Shaping a minibinder against Ferredoxin 1

Ferredoxin 1 is a small iron-sulfur protein that carries electrons. The site considered here consists mostly of loops, where hydrophobic side chains and exposed backbone lie among acidic residues.

Target sequence: MTFVVTDNCIKCKYTDCVEVCPVDCFYEGPNFLVIHPDECIDCALCEPECPAQAIFSEDEVPEDQQEFIELNADLAEVWPNITEKKDALADAEEWDGVKDKLQYLER

The starting design is a helical minibinder of 76 residues: SPKEDAKMKKFLEMPENLATFKTHMKAVLKDPELRKKVQENQRKNRGSLVKLMEFVAKHFPMFRDLHEKFLRYAAQ

Modelled complex:
Amino acid sequence: MTFVVTDNCIKCKYTDCVEVCPVDCFYEGPNFLVIHPDECIDCALCEPECPAQAIFSEDEVPEDQQEFIELNADLAEVWPNITEKKDALADAEEWDGVKDKLQYLER
Amino acid sequence: SPKEDAKMKKFLEMPENLATFKTHMKAVLKDPELRKKVQENQRKNRGSLVKLMEFVAKHFPMFRDLHEKFLRYAAQ
């Protein structure tokens, strides 16, 4: 079982979750974060730390966001590891809560 | 238990404790087979943080001081 970063993280990228991950299993793109499912130890520390509430246990991912499960796995294989919290993206608060942001994902 | 896991969560959210835990965990998880064993423990125990600490303290001596620190914290 793993945790999954979902839609609301796109264009926000708060990174509070990175700071509490004991195994550094987060990987970063230009405007999104992903969790490596094979490195995650299922500890749940990251979930409550996300200001965008974008992190879910795999079995709790909303029905309309199931595609993020595979997306996390795929991007974690190609994106660089992030181990320290960074500043959120400049317009994070404007994008927080905006729906259907996958179209804006930067690979 | 949920109450013990909540105490462990608060303990590990303290910066010094988290930094120590992360340092030790990184050392263990460099070995893919040990990572797999930790993951199996967590799956069996539904992600319990207390069970995680108990497992790593039992199998890896470097965690024993941190686990003892937790036990003193939880006893208060």
């Amino acid at each position: 079982m793993t945790f999954v970063v979902t839609d609301n993280c796109i264009k926000c990228k708060y990174t509070d979750c990175v700071e509490v991950c004991p195994v550094d299993c987060f990987y970063e793109g230009p405007n999104f974060l992903v969790i490596h499912p094979d490195e995650c130890i299922d500890c749940a520390l990251c979930e409550p730390e996300c200001p965008a509430q974008a992190i879910f246990s795999e079995d709790e991912v909303p029905e309309d966001q199931q595609e993020f499960i595979e997306l996390n796995a795929d991007l974690a294989e190609v994106w660089p590891n992030i181990t320290e919290k960074k500043d959120a993206l400049a317009d994070a608060e404007e994008w927080d809560g905006v729906k259907d942001k996958l179209q804006y994902l930067e690979r | 238990s949920p109450k013990e896991d909540a105490k462990m969560k608060k303990f590990l959210e303290m910066p010094e404790n988290l930094a120590t835990f992360k340092t030790h965990m990184k050392a263990v998880l460099k070995d893919p087979e040990l990572r797999k064993k930790v993951q199996e423990n967590q799956r069996k125990n539904r992600g319990s943080l207390v069970k995680l600490m108990e497992f790593v303290a039992k199998h890896f001596p470097m965690f024993r001081d941190l686990h003892e620190k937790f036990l003193r914290y939880a006893a208060q």

All structures and binding effects described here are predicted by computer, not measured in a lab. Each step mutates the parent sequence, meaning the best design so far, and is compared with it.

What happens with E13I in helix 1 and G47S in the loop before helix 4? Predicted binding is much stronger, and both mutations are kept. Glu13 sits near the target's like-charged Glu49, a repulsion that isoleucine should remove. Gly47 only grazes the target, whereas serine hydrogen bonds to the backbone and side chain of target Asp42. Either change could contribute.

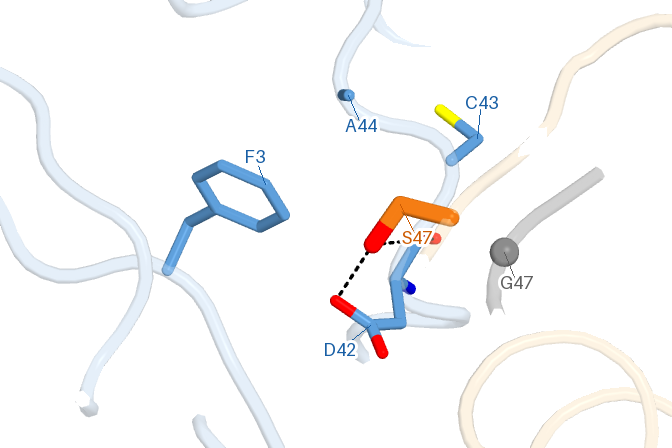
G47S beside target Asp42 and Cys43, with the old side chain gray, the new one orange and target residues blue. The close-ups each come from a single predicted structure, whose polar contacts are dashed; the description keeps to bonds found in a majority of the models.

How does the design fare with D5E and S47G? It scores far below the parent sequence, which stays. Position 5, in helix 1, has no lasting target contact with either side chain, while glycine at 47 gives up the hydrogen bonds to target Asp42. Losing the serine is the likelier cause.

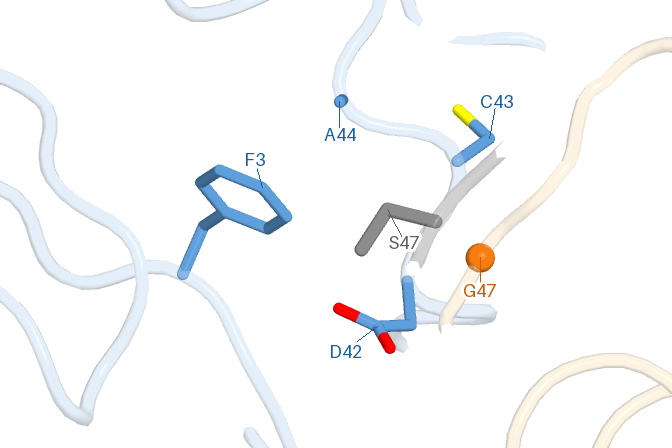
S47G near target Phe3, Asp42 and Cys43.

What does L18N do in helix 2? The modelled interaction gets weaker, so leucine stays. Both side chains rest against target Val20, but a polar amide is probably a poorer partner for valine. New contacts from binder Leu12 and Lys22 apparently do not compensate.

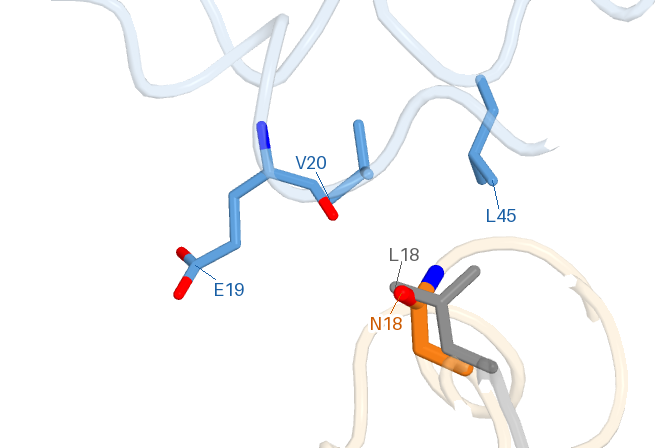
L18N with target Glu19, Val20 and Leu45.

What about M25R in helix 2 with R35Y in helix 3? The pair ranks far lower and is dropped. In the parent sequence, Met25 brushes target Pro22 and Ile41, and Arg35 hydrogen bonds to the backbone of target Glu39. The variant cannot be placed reliably, so a charge near hydrophobic residues and a lost hydrogen bond are only possible explanations.

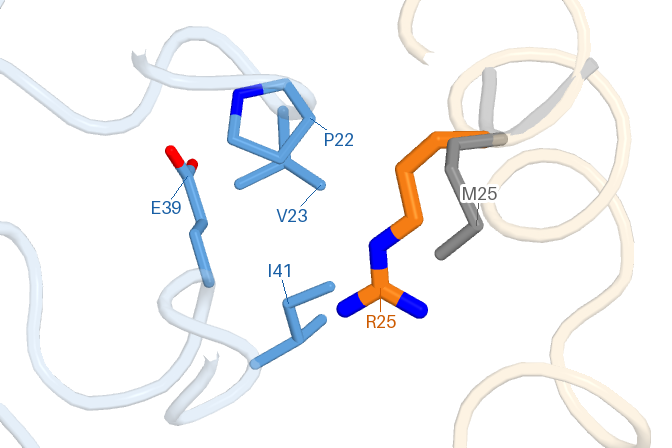
M25R laid onto the parent's pose, near target Pro22 and Ile41.

How do L18W and K22L work together in helix 2? This variant is predicted to bind much worse, and neither mutation is kept. Leu18 normally meets target Val20, while Lys22 lies against target Pro22 and forms a salt bridge with Asp24. Extra bulk or lost charge could be responsible, but there is no dependable structure to inspect.

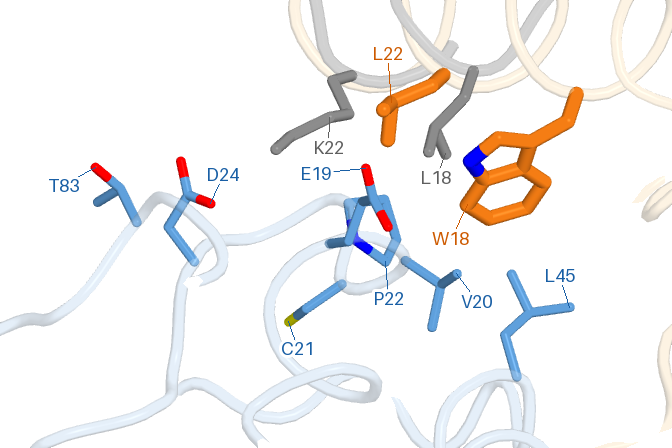
L18W and K22L around target Val20, Pro22 and Asp24.

What is the effect of Q39L in helix 3? Predicted binding is far weaker, so glutamine remains. Its amide hydrogen bonds to the target backbone at Asp38 and Cys40. Leucine still touches target Ile41 but cannot make those bonds, which likely explains the drop. Binder Val38 also loses its contact with that isoleucine.

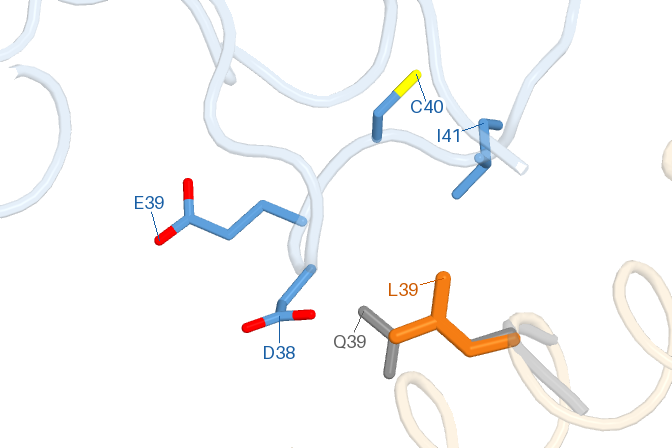
Q39L by target Asp38, Cys40 and Ile41, with the old binder laid onto the new pose.

Where does K22Y land? It scores far below the parent sequence and is set aside. No trustworthy binding arrangement emerges to compare with lysine's contacts at target Pro22 and Asp24. A bulky, neutral ring may suit this acidic stretch less than a flexible, positive side chain.

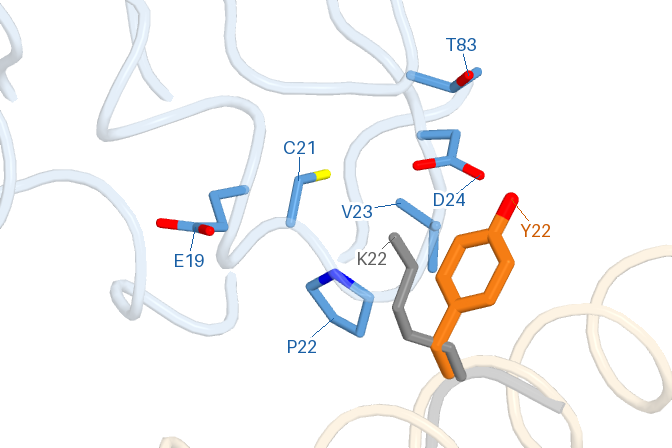
K22Y laid onto the parent's pose, near target Glu19, Pro22 and Asp24.

What follows from K9H in helix 1? The modelled interaction gets much stronger, and His9 joins the parent sequence. Lysine leans on target Leu45 and Pro48. Histidine keeps both contacts and adds hydrogen bonds to the target's Leu45 backbone and Glu49, suggesting that its compact ring positions polar atoms well here. Meanwhile, binder Lys22 trades its salt bridge for a hydrogen bond to the backbone of target Glu19.

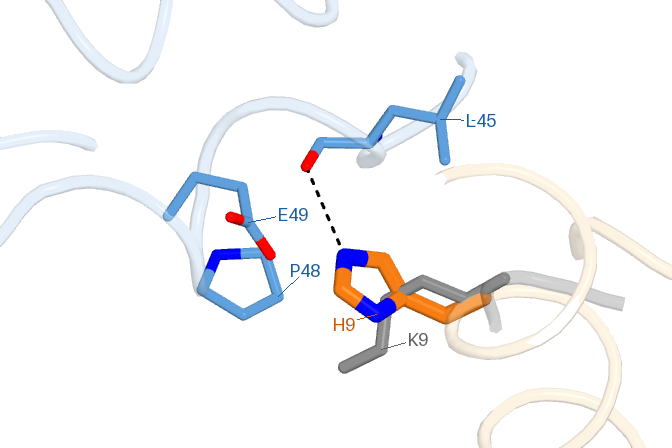
K9H with target Leu45, Pro48 and Glu49.

How do K22R and M25G compare? Predicted binding is about the same, and the parent sequence stands. Arginine forms a salt bridge with target Asp24 and bonds to the target backbone at Cys21 and Thr83 instead of Glu19. Glycine loses most of methionine's contact with target Pro22. A gain may offset a loss, or both changes may matter little.

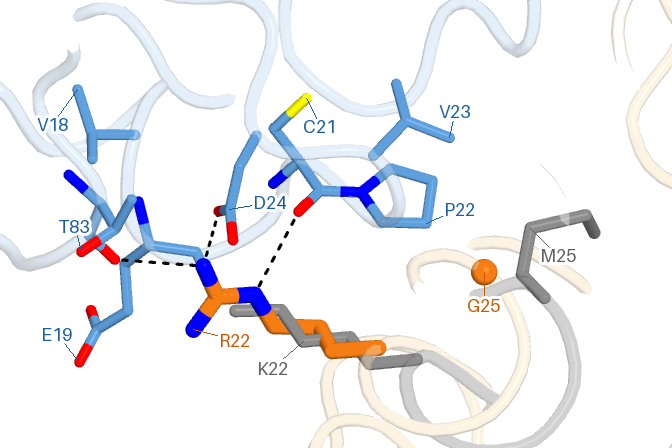
K22R and M25G near target Cys21, Pro22, Asp24 and Thr83.

What does Q42K bring to helix 3? The variant ranks much lower and is discarded. Glutamine hydrogen bonds to the backbone of target Asp42, while lysine reaches the target backbone at Met1, Pro37 and Cys40. Elsewhere, binder Met25 loses target Pro22 and binder Arg35 loses target Glu39. The new bonds seem to come at the expense of more useful contacts.

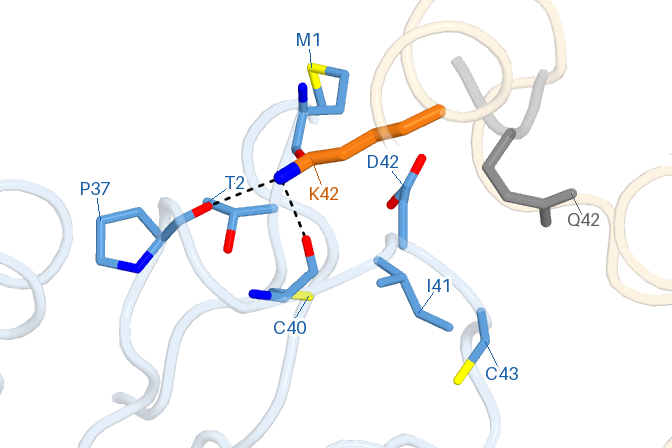
Q42K among target Met1, Pro37, Cys40 and Asp42.

And L29V, in helix 2? It is predicted to bind better and is carried forward. Leucine touches target Val23 and Ile41, while valine touches only Val23, and binder Lys26 now settles against target Pro22. The smaller side chain may let the helix sit more comfortably, though the contacts do not establish this.

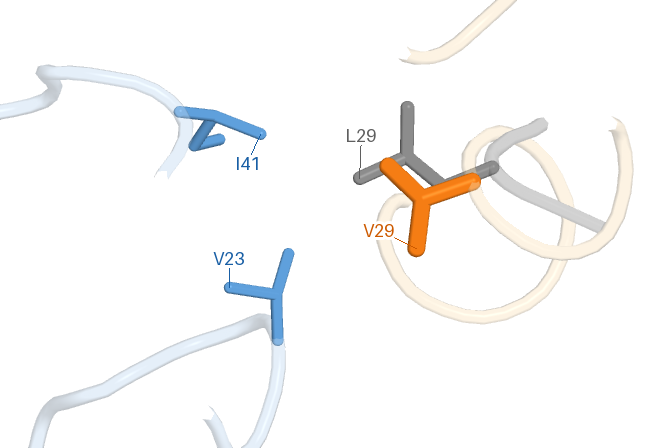
L29V beside target Val23 and Ile41.

What changes with L18F? It scores about level with the parent sequence, so leucine stays. The ring spreads beyond target Val20 to Glu19, Cys21 and Pro22, but binder Leu12 and Phe21 lose contact with target Leu45. Packing appears to be redistributed without a net gain.

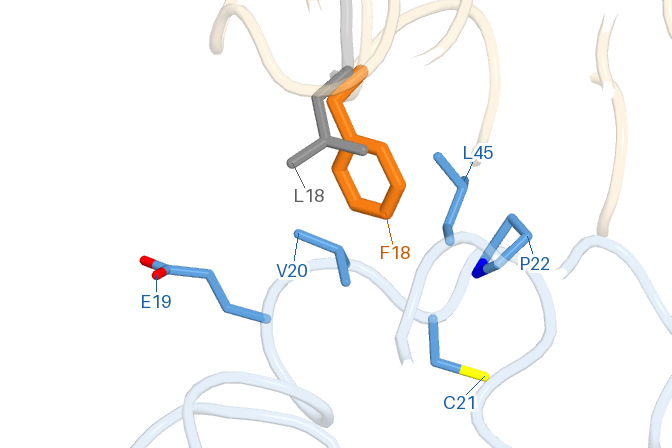
L18F with target Glu19 through Pro22, and Leu45.

How about K22V with Q39N? The modelled interaction gets far weaker, and both are rejected. In the parent sequence, Lys22 bonds to the target backbone at Glu19, and Gln39 does so at Asp38 and Cys40. Valine's side chain cannot hydrogen bond and asparagine may fall short, but the variant's placement is too uncertain to confirm either explanation.

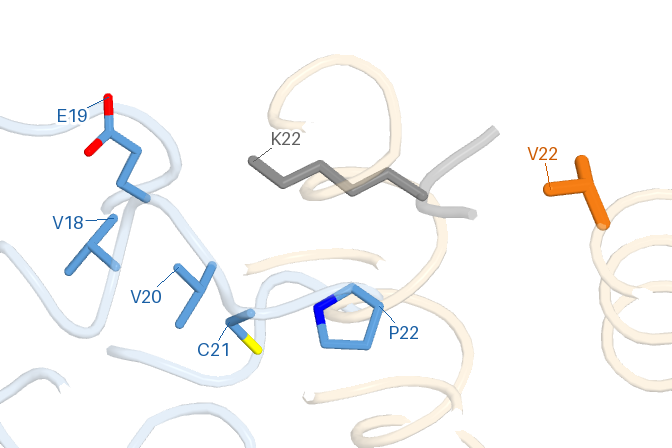
K22V laid onto the parent's pose, near target Glu19, Val20 and Pro22.

What comes of R35K? Predicted binding is essentially unchanged, and arginine is retained. The hydrogen bond moves from the backbone of target Glu39 to that of Asp38, suggesting that either long, positive side chain can serve this acidic loop.

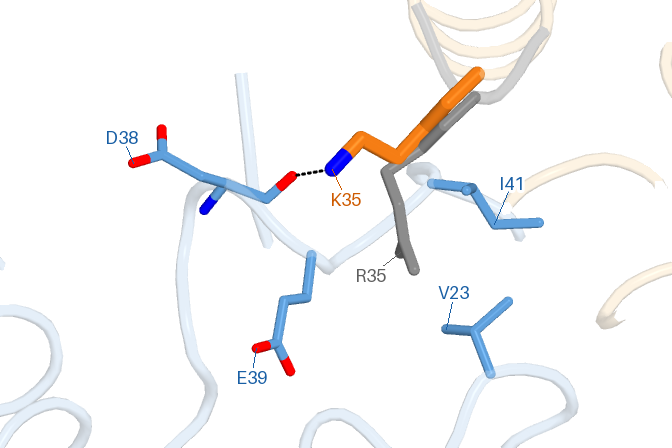
R35K near target Asp38, Glu39 and Ile41.

What happens when L18V is paired with R43P in helix 3? The design ranks lower, leaving the parent sequence in place. Valine still meets target Val20, and position 43 only skims target Asp42 before and after. Binder Lys26 loses target Pro22, but the contacts explain little. Valine's shorter reach or proline's tendency to disrupt helices could be involved.

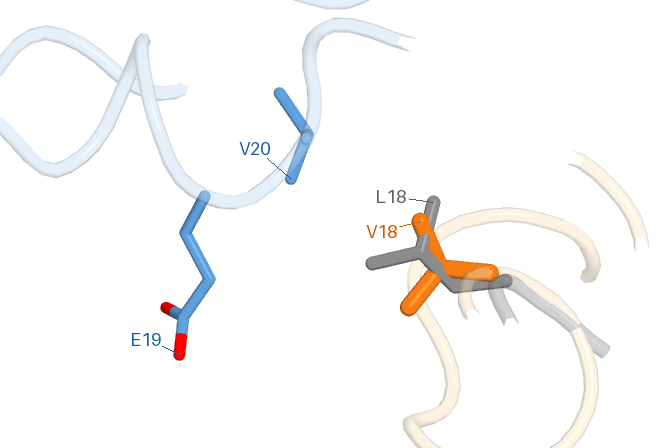
L18V beside target Glu19 and Val20.

How does Q42I fare? It is predicted to bind worse, so glutamine is kept. Isoleucine lies against target Ile41, Asp42 and Cys43, and binder Arg43 gains a salt bridge to that aspartate. As with Q42K, however, the hydrogen bond to the target's Asp42 backbone disappears, a plausible shared cause. Binder Lys22, Ser47 and Leu52 also lose some packing.

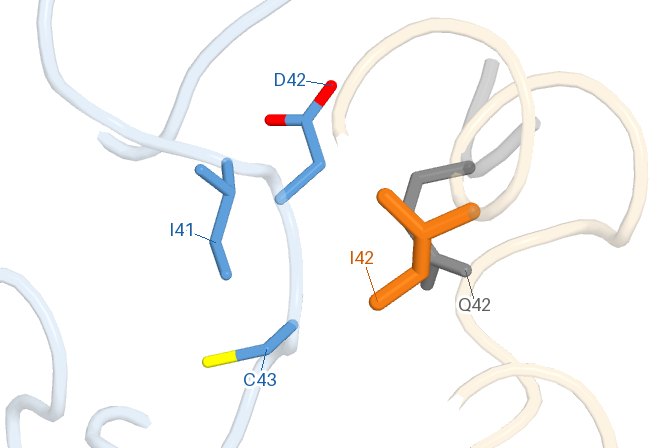
Q42I with target Ile41, Asp42 and Cys43.

The best design overall carries K9H, E13I, L29V and G47S, and scores far above the start with a confidently predicted interface: SPKEDAKMHKFLIMPENLATFKTHMKAVVKDPELRKKVQENQRKNRSSLVKLMEFVAKHFPMFRDLHEKFLRYAAQ

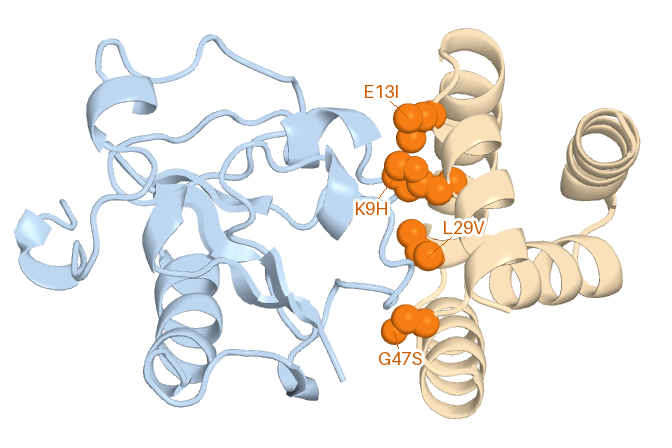
The final complex, with the target pale blue, the binder pale orange and side chains that differ from the start as orange spheres.

The predictions favor a binder that combines hydrogen bonds to exposed target backbone with hydrophobic packing. On the binder, that means histidine at 9 facing target Leu45 and Glu49, and glutamines at 39 and 42 along the target loop from Asp38 to Asp42. Either arginine or lysine serves at 35. Serine appears preferable to glycine at 47, although in the final model it rests on target Phe3 instead of bonding to Asp42. Position 22 seems to need a long, positive side chain: lysine, or possibly arginine.

For packing, the predictions favor leucine or phenylalanine at binder position 18 against target Val20, and valine at 29 against target Val23. Binder Phe21, Met25, Val38, Leu49 and Leu52 cover the target's Pro22, Ile41, Cys43 and Leu45. Isoleucine at 13 avoids placing an acid beside target Glu49, though its separate effect is untested. The changes to avoid, by these predictions, are asparagine at 18, an uncharged residue at 22, and replacing either interface glutamine, even with a side chain that touches more of the target.